Researcher: The target is a cytochrome C Planctomycete-type domain-containing protein from Roseimicrobium sp. ORNL1, possibly just one domain of it. Its sequence: MAPLNSYADVQALLDTFVANNNVPINLAPHRAFWKTMTYQEFITGNIPRVEDPDTGNPLKVLVVNDSKNSNLIMSLSGTPGTIFDPNTGSIGQMPPSGPFMDPADIARIADWIDRGCPNN
The starting binder is an antibody Fv, with residues numbered sequentially along each chain. Its heavy and light chains: VH: EVQLLESGGGLVQPGGSLRLSCAASGFTVGSYKMSWVRQAPGKGLEWVSAITGNGRSIYYADSVKGRFTISRDNSKNTLYLQMNSLRAEDTAVYYCVKHKKIGFGGSGGDKESWGRGTTVTVSS VL: QSVLTQPPSVSEAPGQRVTIACSGSSSNIGDKFVSWYQQLPGKAPTLLIYYTSFRPSGVSDRFSGSKSGTSASLAISGLQSEDEADYYCAARDSSLDGWVFGGGTKVTVL

Here is the predicted structure of the unmutated complex.
Amino acid sequence: MAPLNSYADVQALLDTFVANNNVPINLAPHRAFWKTMTYQEFITGNIPRVEDPDTGNPLKVLVVNDSKNSNLIMSLSGTPGTIFDPNTGSIGQMPPSGPFMDPADIARIADWIDRGCPNN
Amino acid sequence: EVQLLESGGGLVQPGGSLRLSCAASGFTVGSYKMSWVRQAPGKGLEWVSAITGNGRSIYYADSVKGRFTISRDNSKNTLYLQMNSLRAEDTAVYYCVKHKKIGFGGSGGDKESWGRGTTVTVSS
Amino acid sequence: QSVLTQPPSVSEAPGQRVTIACSGSSSNIGDKFVSWYQQLPGKAPTLLIYYTSFRPSGVSDRFSGSKSGTSASLAISGLQSEDEADYYCAARDSSLDGWVFGGGTKVTVL
Repeated sequence: MAPLNSYADVQALLDTFVANNNVPINLAPHRAFWKTMTYQEFITGNIPRVEDPDTGNPLKVLVVNDSKNSNLIMSLSGTPGTIFDPNTGSIGQMPPSGPFMDPADIARIADWIDRGCPNN
Repeated sequence: EVQLLESGGGLVQPGGSLRLSCAASGFTVGSYKMSWVRQAPGKGLEWVSAITGNGRSIYYADSVKGRFTISRDNSKNTLYLQMNSLRAEDTAVYYCVKHKKIGFGGSGGDKESWGRGTTVTVSS
Repeated sequence: QSVLTQPPSVSEAPGQRVTIACSGSSSNIGDKFVSWYQQLPGKAPTLLIYYTSFRPSGVSDRFSGSKSGTSASLAISGLQSEDEADYYCAARDSSLDGWVFGGGTKVTVL
């Protein structure tokens, strides 16, 4: 799998996933936020229109160089013990109705984050 | 079918104790954030306590901290509220609440549910 | 005394629109999303609006929510007799590290 090298590559991967799986993204409170956020907003900002339901705190989209603690990765993976855990989390794994993103594609986004979110 | 059945209410003197139970069916208690919310006679709603599905985060209203303890027993699918050092102002109907998972945008398969409540009266 | 302030009552004729204000602060509504609850007489509350403007499945589109600054609003259009109930706003509060409710608004259909 080719590495992702730009925000546009990440946007395209997310768009393709939504399209191919008929994800009803317009019904999610955050909508397709990667389509409307700038690069700087995406790598430094919060997921729009949502908050951690347990604490009320905003949820950053990602943490540059730290994919394991990035909400984007944890939500797509349904990371155990987090608010995104499909069994115990207050949000659950995204998308809620499935199908879930291929782990190989999640790993490509995680690699992009861990390489400092390049935007060539 | 989701059902929440509260019990354990009653008449108690100030300084006394009660343990409320909320027997759940139609879902697994450990999968959802659960809360206790109370309503004094003729008054509005007041949040009391919450526990997350994994049990790692527990929250209390300032008015009950140190006196009330929320807990659950996943093997019995039951939520509890231990109430100690009861005061007259704790008199209320106590509701058990199953919260929805928030990531579902308008999904009909995951709804917030409230029990019918159990009445606690703290009086001399 | 409730942290969130609501008018005690509002009333309007059938078919009309009514709005319910919910006033808070920067530690709650100003920074957090708002939920709305309907409590029919003698019944337990039910969730009407979450994340300020979203309806759970089964809630009529006659109900809508919004916020601006530290105030939130619930609107009921096409008012019907079955809308007679108490309505409560709710939000997370960062100062209290908990959830707070408004004092409730009784809606009367004239």
Where does it sit?

Modeller: Mostly on target loops: V23 to R31, I47 to N57, and G81 to P96. Nonpolar residues and prolines lie beside charged ones, notably R31, R49, E51 and D54. Many of the binder's side chains hydrogen-bond to the target's backbone. Everything here, structures and outcomes alike, is computed; no experiment has tested any of it.

Researcher: First step, two heavy-chain changes: S31->T in CDR-H1 and F104->L in CDR-H3. True or false: together they would boost the binder's affinity for the target?

Modeller: False; predicted affinity goes down. In the starting design, heavy-chain S31 hydrogen-bonds to the backbone of target N87, and F104 packs against P96. The model finds no reliable placement for the double variant, so its new contacts are unknown. Threonine keeps the hydroxyl but adds bulk, which may disturb the N87 contact. The starting design remains the running best.

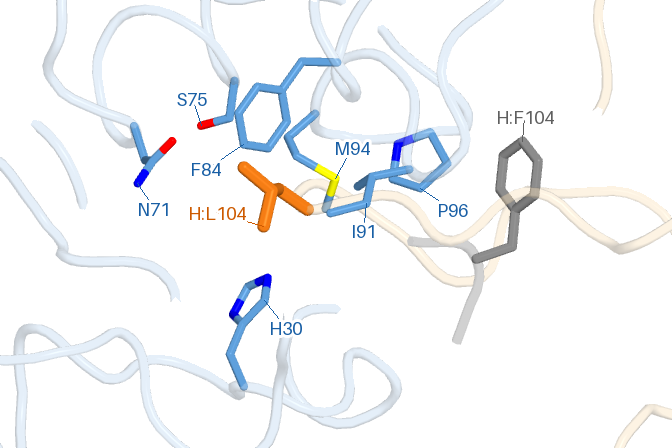
Heavy-chain F104->L laid onto the earlier pose, near target H30, F84, I91, M94 and P96; old side chain gray, new one orange, target residues blue. The close-ups each come from a single predicted structure, whose polar contacts are dashed; the description keeps to bonds found in a majority of the models.

Researcher: Next, one light-chain change in CDR-L3, R92->Y. Does it leave binding unchanged?

Modeller: No, predicted binding goes down, and by a lot. Light-chain R92 hydrogen-bonds to the backbone of target D54 and T55 and packs on T55 and G56. With tyrosine there, no trustworthy pose emerges. Arginine's end group can form several hydrogen bonds at once, whereas tyrosine offers a single hydroxyl, which may be why the swap costs so much. The starting design stays in place.

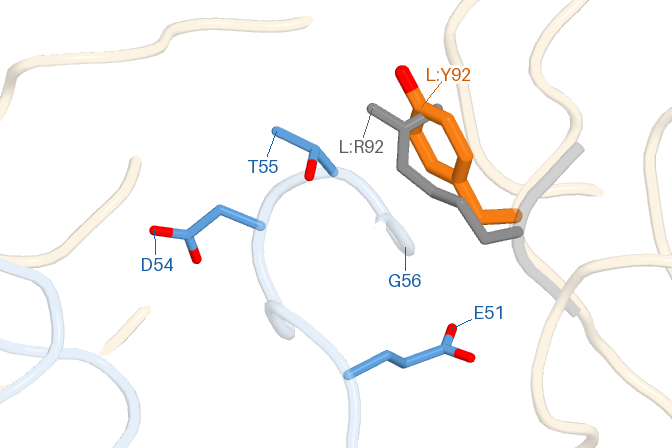
Light-chain R92->Y beside target E51, D54, T55 and G56.

Researcher: Now heavy-chain S31->T again, this time with I102->V in CDR-H3. Is it true that this pair would leave binding to the target unaffected?

Modeller: No, binding is predicted to drop sharply. Heavy-chain I102 packs on target P53 and shares a backbone-to-backbone hydrogen bond with S90, while S31 holds the backbone of N87. The variant's pose is too uncertain to read. Valine is smaller than isoleucine, so it may cover P53 less well, but the two changes can't be separated. The running best is still the starting design.

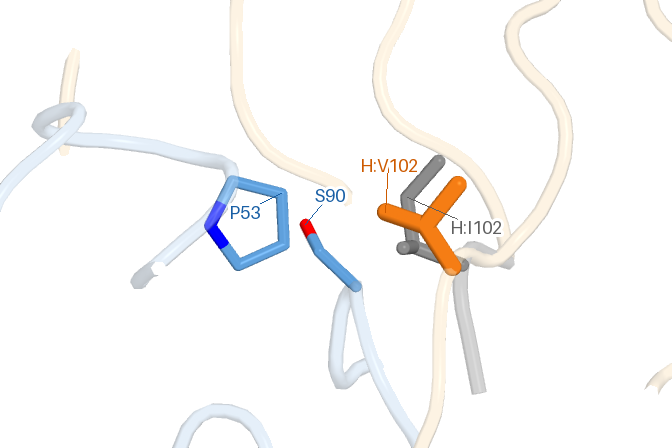
Heavy-chain I102->V beside target P53 and S90.

Researcher: Next step: heavy-chain G103->T in CDR-H3 with light-chain D31->T in CDR-L1. True or false: the pair would boost affinity?

Modeller: False; predicted affinity stays about level. Heavy-chain G103 only skims target I91, M94 and P96; threonine packs on P96. Light-chain residue 31 stays at the edge of E51 either way. The added contact at P96 is probably too small to shift the balance. The pair isn't carried forward.

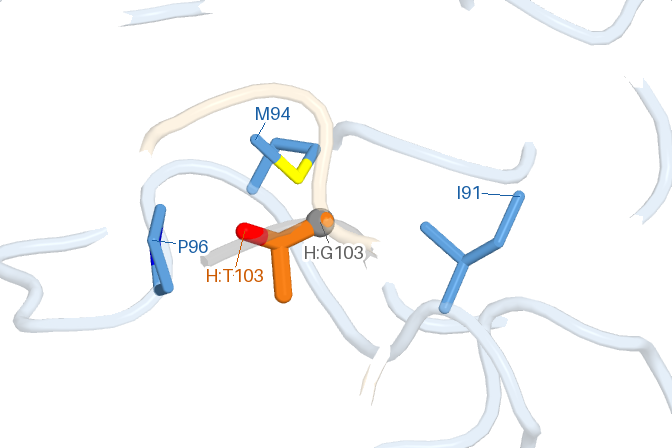
Heavy-chain G103->T beside target I91, M94 and P96.

Researcher: Then heavy-chain F104->L by itself. Does it leave binding unchanged?

Modeller: Yes, as far as the model can tell. F104 packs on target P96; the leucine instead lies loosely near A28, P29, I91 and M94. Both side chains are nonpolar, which may be why one substitutes for the other at little cost. In the first step, then, the loss probably involved S31->T, alone or in combination. The starting design is kept.

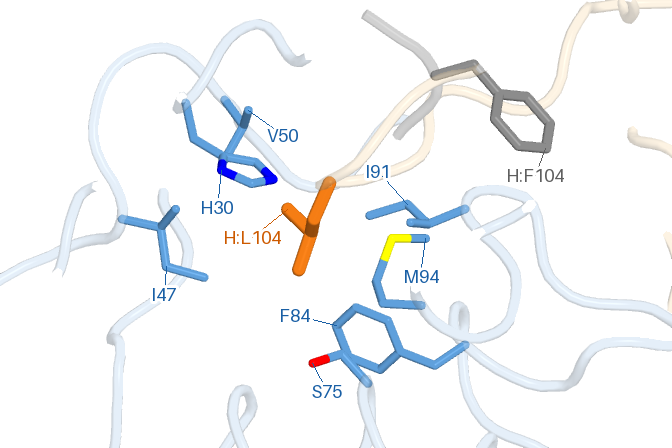
Heavy-chain F104->L, with the old binder laid onto the new pose, near target H30, V50, F84, I91 and M94.

Researcher: Two more heavy-chain changes: G53->S in CDR-H2 and I102->M in CDR-H3. Is it true that binding would be unaffected?

Modeller: No, a large drop is predicted. G53 sits at the margin of the contact with target T88, while I102 packs on P53 and pairs with S90 through the backbone. The model can't position the variant dependably. Methionine is longer and more flexible than isoleucine, so it may fill the space by P53 less neatly, though the serine could share the blame. No change to the running best.

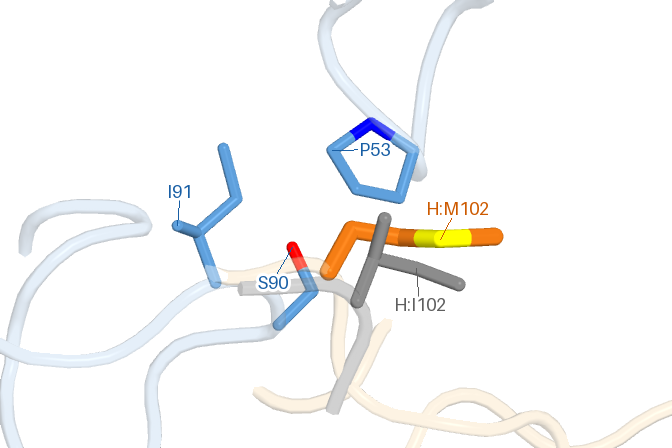
Heavy-chain I102->M beside target P53, S90 and I91.

Researcher: Next, heavy-chain T52->D in CDR-H2 with G103->K in CDR-H3. True or false: they would boost affinity?

Modeller: False; predicted affinity falls a long way. Heavy-chain T52 packs on target D54, and G103 lies near I91, M94 and P96. Again the new pose can't be trusted. Placing an aspartate against D54 sets two negative charges close together, a plausible source of repulsion, but the lysine's share is unknown. The starting design survives again.

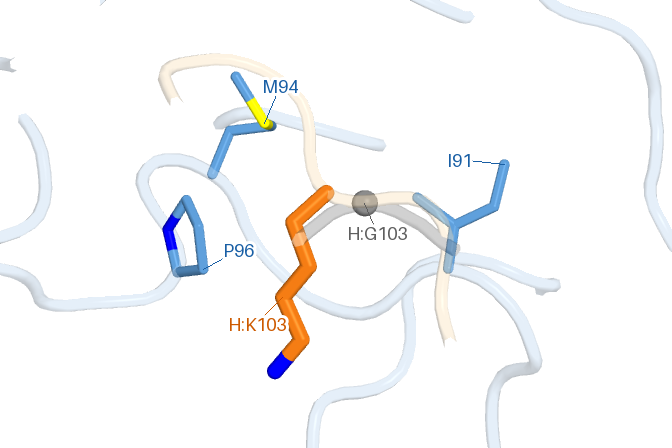
Heavy-chain G103->K beside target I91, M94 and P96.

Researcher: Now a single light-chain change in CDR-L1, F33->L. Does it leave binding unchanged?

Modeller: No, predicted binding goes up, and the gain is large. F33 packs on target R49, V50 and E51, and its backbone hydrogen-bonds to E51. Leucine keeps that bond and the packing on V50 and E51, but gives up R49. Elsewhere, heavy-chain N54 loses its hydrogen bond to the backbone of G81. The smaller, non-aromatic side chain may simply fit better; the contacts alone don't account for so large a gain. This variant becomes the running best.

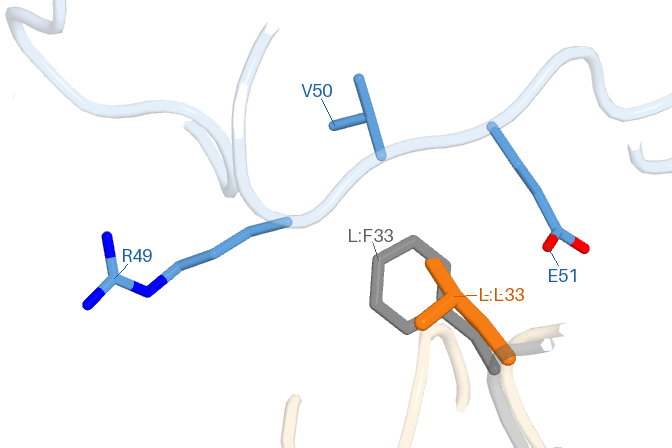
Light-chain F33->L beside target R49, V50 and E51.

Researcher: From there, light-chain L33->Y together with W99->S in CDR-L3. Is it true that binding would be unaffected?

Modeller: No, binding is predicted to drop heavily. L33 packs on target V50 and E51, and W99 packs on D54. The variant's placement is unreliable. Tyrosine brings back a bulky ring at 33, and serine is too small to replace tryptophan's packing; either could hurt, and this step can't say which. L33 and W99 both stay.

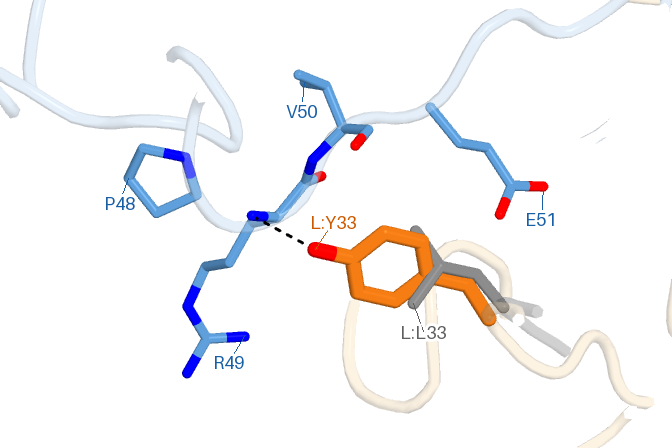
Light-chain L33->Y beside target P48, R49, V50 and E51.

Researcher: Two heavy-chain changes next: K33->N in CDR-H1 and Y59->R in CDR-H2. True or false: they would boost affinity?

Modeller: False; predicted affinity goes down. K33 hydrogen-bonds to the backbone of target P53; N33 bonds to D54 instead. Y59 only grazes D54 and T55, while R59 hydrogen-bonds to the backbone of D54. Yet packing disappears elsewhere: heavy-chain N54 on T88, light-chain R92 on G56 and light-chain W99 on D54. The new polar contacts may not repay those losses. The running best is unchanged.

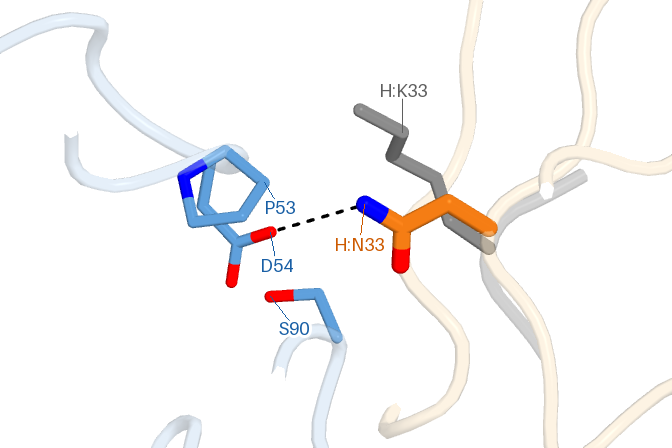
Heavy-chain K33->N beside target P53, D54 and S90.

Researcher: Now neighbours in CDR-H3: heavy-chain G103->F with F104->L. Does the pair leave binding unchanged?

Modeller: No, predicted binding goes up, by a clear margin. In the running best, G103 makes only slight contact, and F104 packs on target V23, I25, A28, M94 and P95. Afterwards F103 packs on G92 and P96, L104 packs on H30, F84, I91 and M94, and the backbone of heavy-chain G105 hydrogen-bonds to H30. Two nonpolar side chains now share this largely nonpolar surface, which may explain the gain. F104->L alone was level in the earlier background, so F103 or the pairing may matter more. Both changes are carried forward.

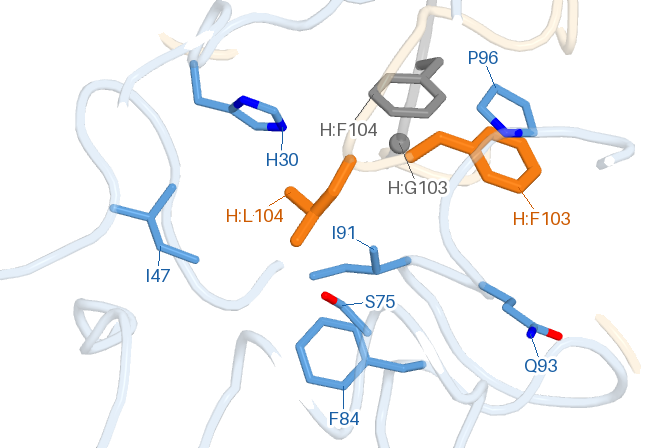
Heavy-chain G103->F and F104->L, with the old binder laid onto the new pose, near target H30, F84, I91, Q93 and P96.

Researcher: Two conservative light-chain changes: L33->I and R92->K. Is it true that binding would be unaffected?

Modeller: No, a steep drop is predicted. L33 packs on target V50 and E51; R92 hydrogen-bonds to the backbone of D54 and packs on T55 and G56. No dependable pose follows. Lysine keeps the positive charge but has fewer ways to hydrogen-bond than arginine, a possible cause, though isoleucine's different shape may contribute. Neither is kept.

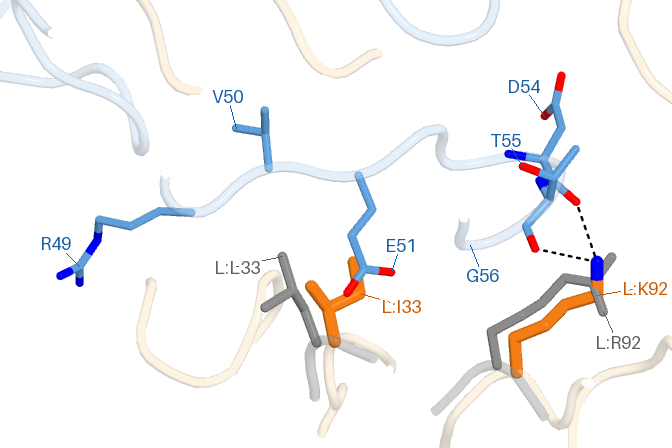
Light-chain L33->I and R92->K beside target R49, V50, E51, D54, T55 and G56.

Researcher: What about light-chain L33->E with W99->S? True or false: they would boost affinity?

Modeller: False; predicted affinity falls far. E33 does form a salt bridge with target R49, and light-chain K32 gains one with E51. But L33's packing on V50 and E51 is gone, and S99 has no lasting contact where W99 packed on D54. Lost packing may outweigh the added charge pairs; the two changes remain entangled. The running best holds.

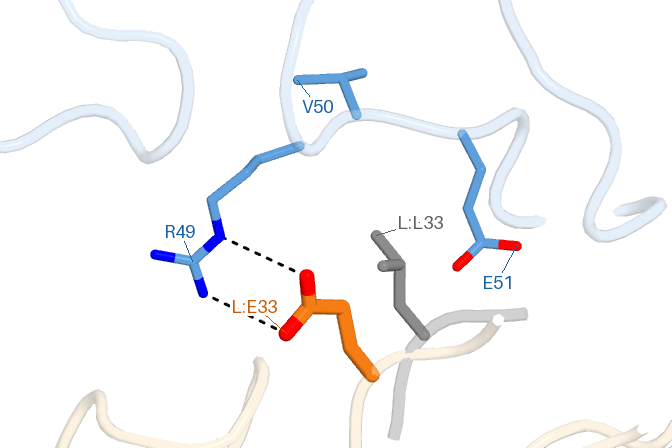
Light-chain L33->E beside target R49, V50 and E51.

Researcher: Next, heavy-chain T52->N in CDR-H2 with light-chain F54->E in CDR-L2. Does the pair leave binding unchanged?

Modeller: No, predicted binding goes up plainly. Heavy-chain T52 packs on target D54; N52 keeps that and adds a hydrogen bond to it. Light-chain F54 packs on P29 and R31; E54 still packs on P29 and forms salt bridges with R31 and R49. Light-chain S53 also gains a hydrogen bond to R49, while R92 loses its bond to the backbone of D54. Opposite charges at E54 are a likely help, but N52's share can't be isolated. Both changes enter the running best.

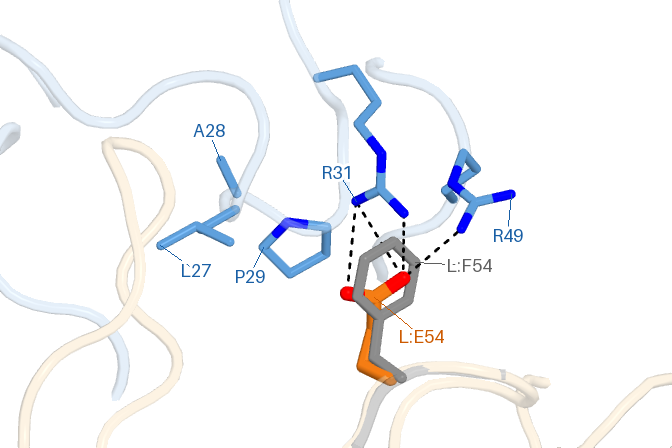
Light-chain F54->E beside target L27, A28, P29, R31 and R49.

Researcher: Which design finishes best?

Modeller: This last one, predicted to bind far better than the start. It carries heavy-chain T52->N, G103->F and F104->L, and light-chain F33->L and F54->E. Its heavy and light chains: VH: EVQLLESGGGLVQPGGSLRLSCAASGFTVGSYKMSWVRQAPGKGLEWVSAINGNGRSIYYADSVKGRFTISRDNSKNTLYLQMNSLRAEDTAVYYCVKHKKIFLGGSGGDKESWGRGTTVTVSS VL: QSVLTQPPSVSEAPGQRVTIACSGSSSNIGDKLVSWYQQLPGKAPTLLIYYTSERPSGVSDRFSGSKSGTSASLAISGLQSEDEADYYCAARDSSLDGWVFGGGTKVTVL

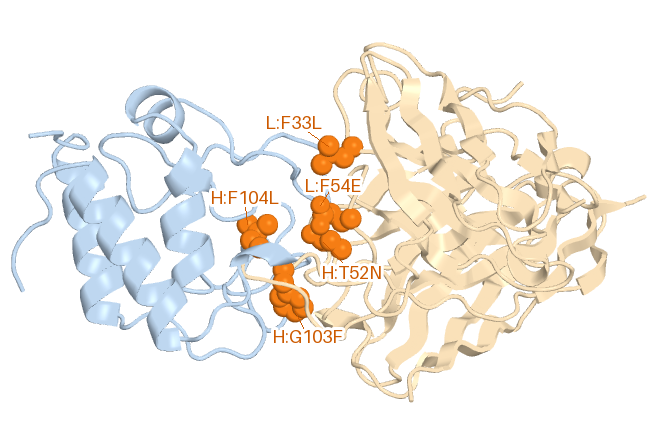
The whole final complex, target pale blue and binder pale orange, with the side chains that differ from the start as orange spheres.

Researcher: So what does this target want from a binder?

Modeller: On the light chain, the predictions favor leucine at 33, against V50 and E51. Phenylalanine is clearly poorer; tyrosine, isoleucine and glutamate also fare badly, but only alongside other changes. They favor arginine at 92, by D54, T55 and G56: tyrosine alone is costly, and lysine fails in a pair. Keeping W99 against D54 looks prudent, since both pairs that remove it do badly. Glutamate at 54 suits the positive R31 and R49.

Researcher: And the heavy chain?

Modeller: Near D54, position 52 appears to suit a neutral polar side chain such as asparagine, while aspartate is a risk. Nonpolar F103 and L104 work well together over H30, F84, I91, G92 and P96; lysine at 103 falls in a losing pair. Keep S31 by N87, K33 by P53 and I102 between P53 and S90, because every combination that alters them is predicted to lose, though none isolates them. Above all, avoid trading established packing for a new polar contact: the predictions reward charge pairs when the surrounding packing survives.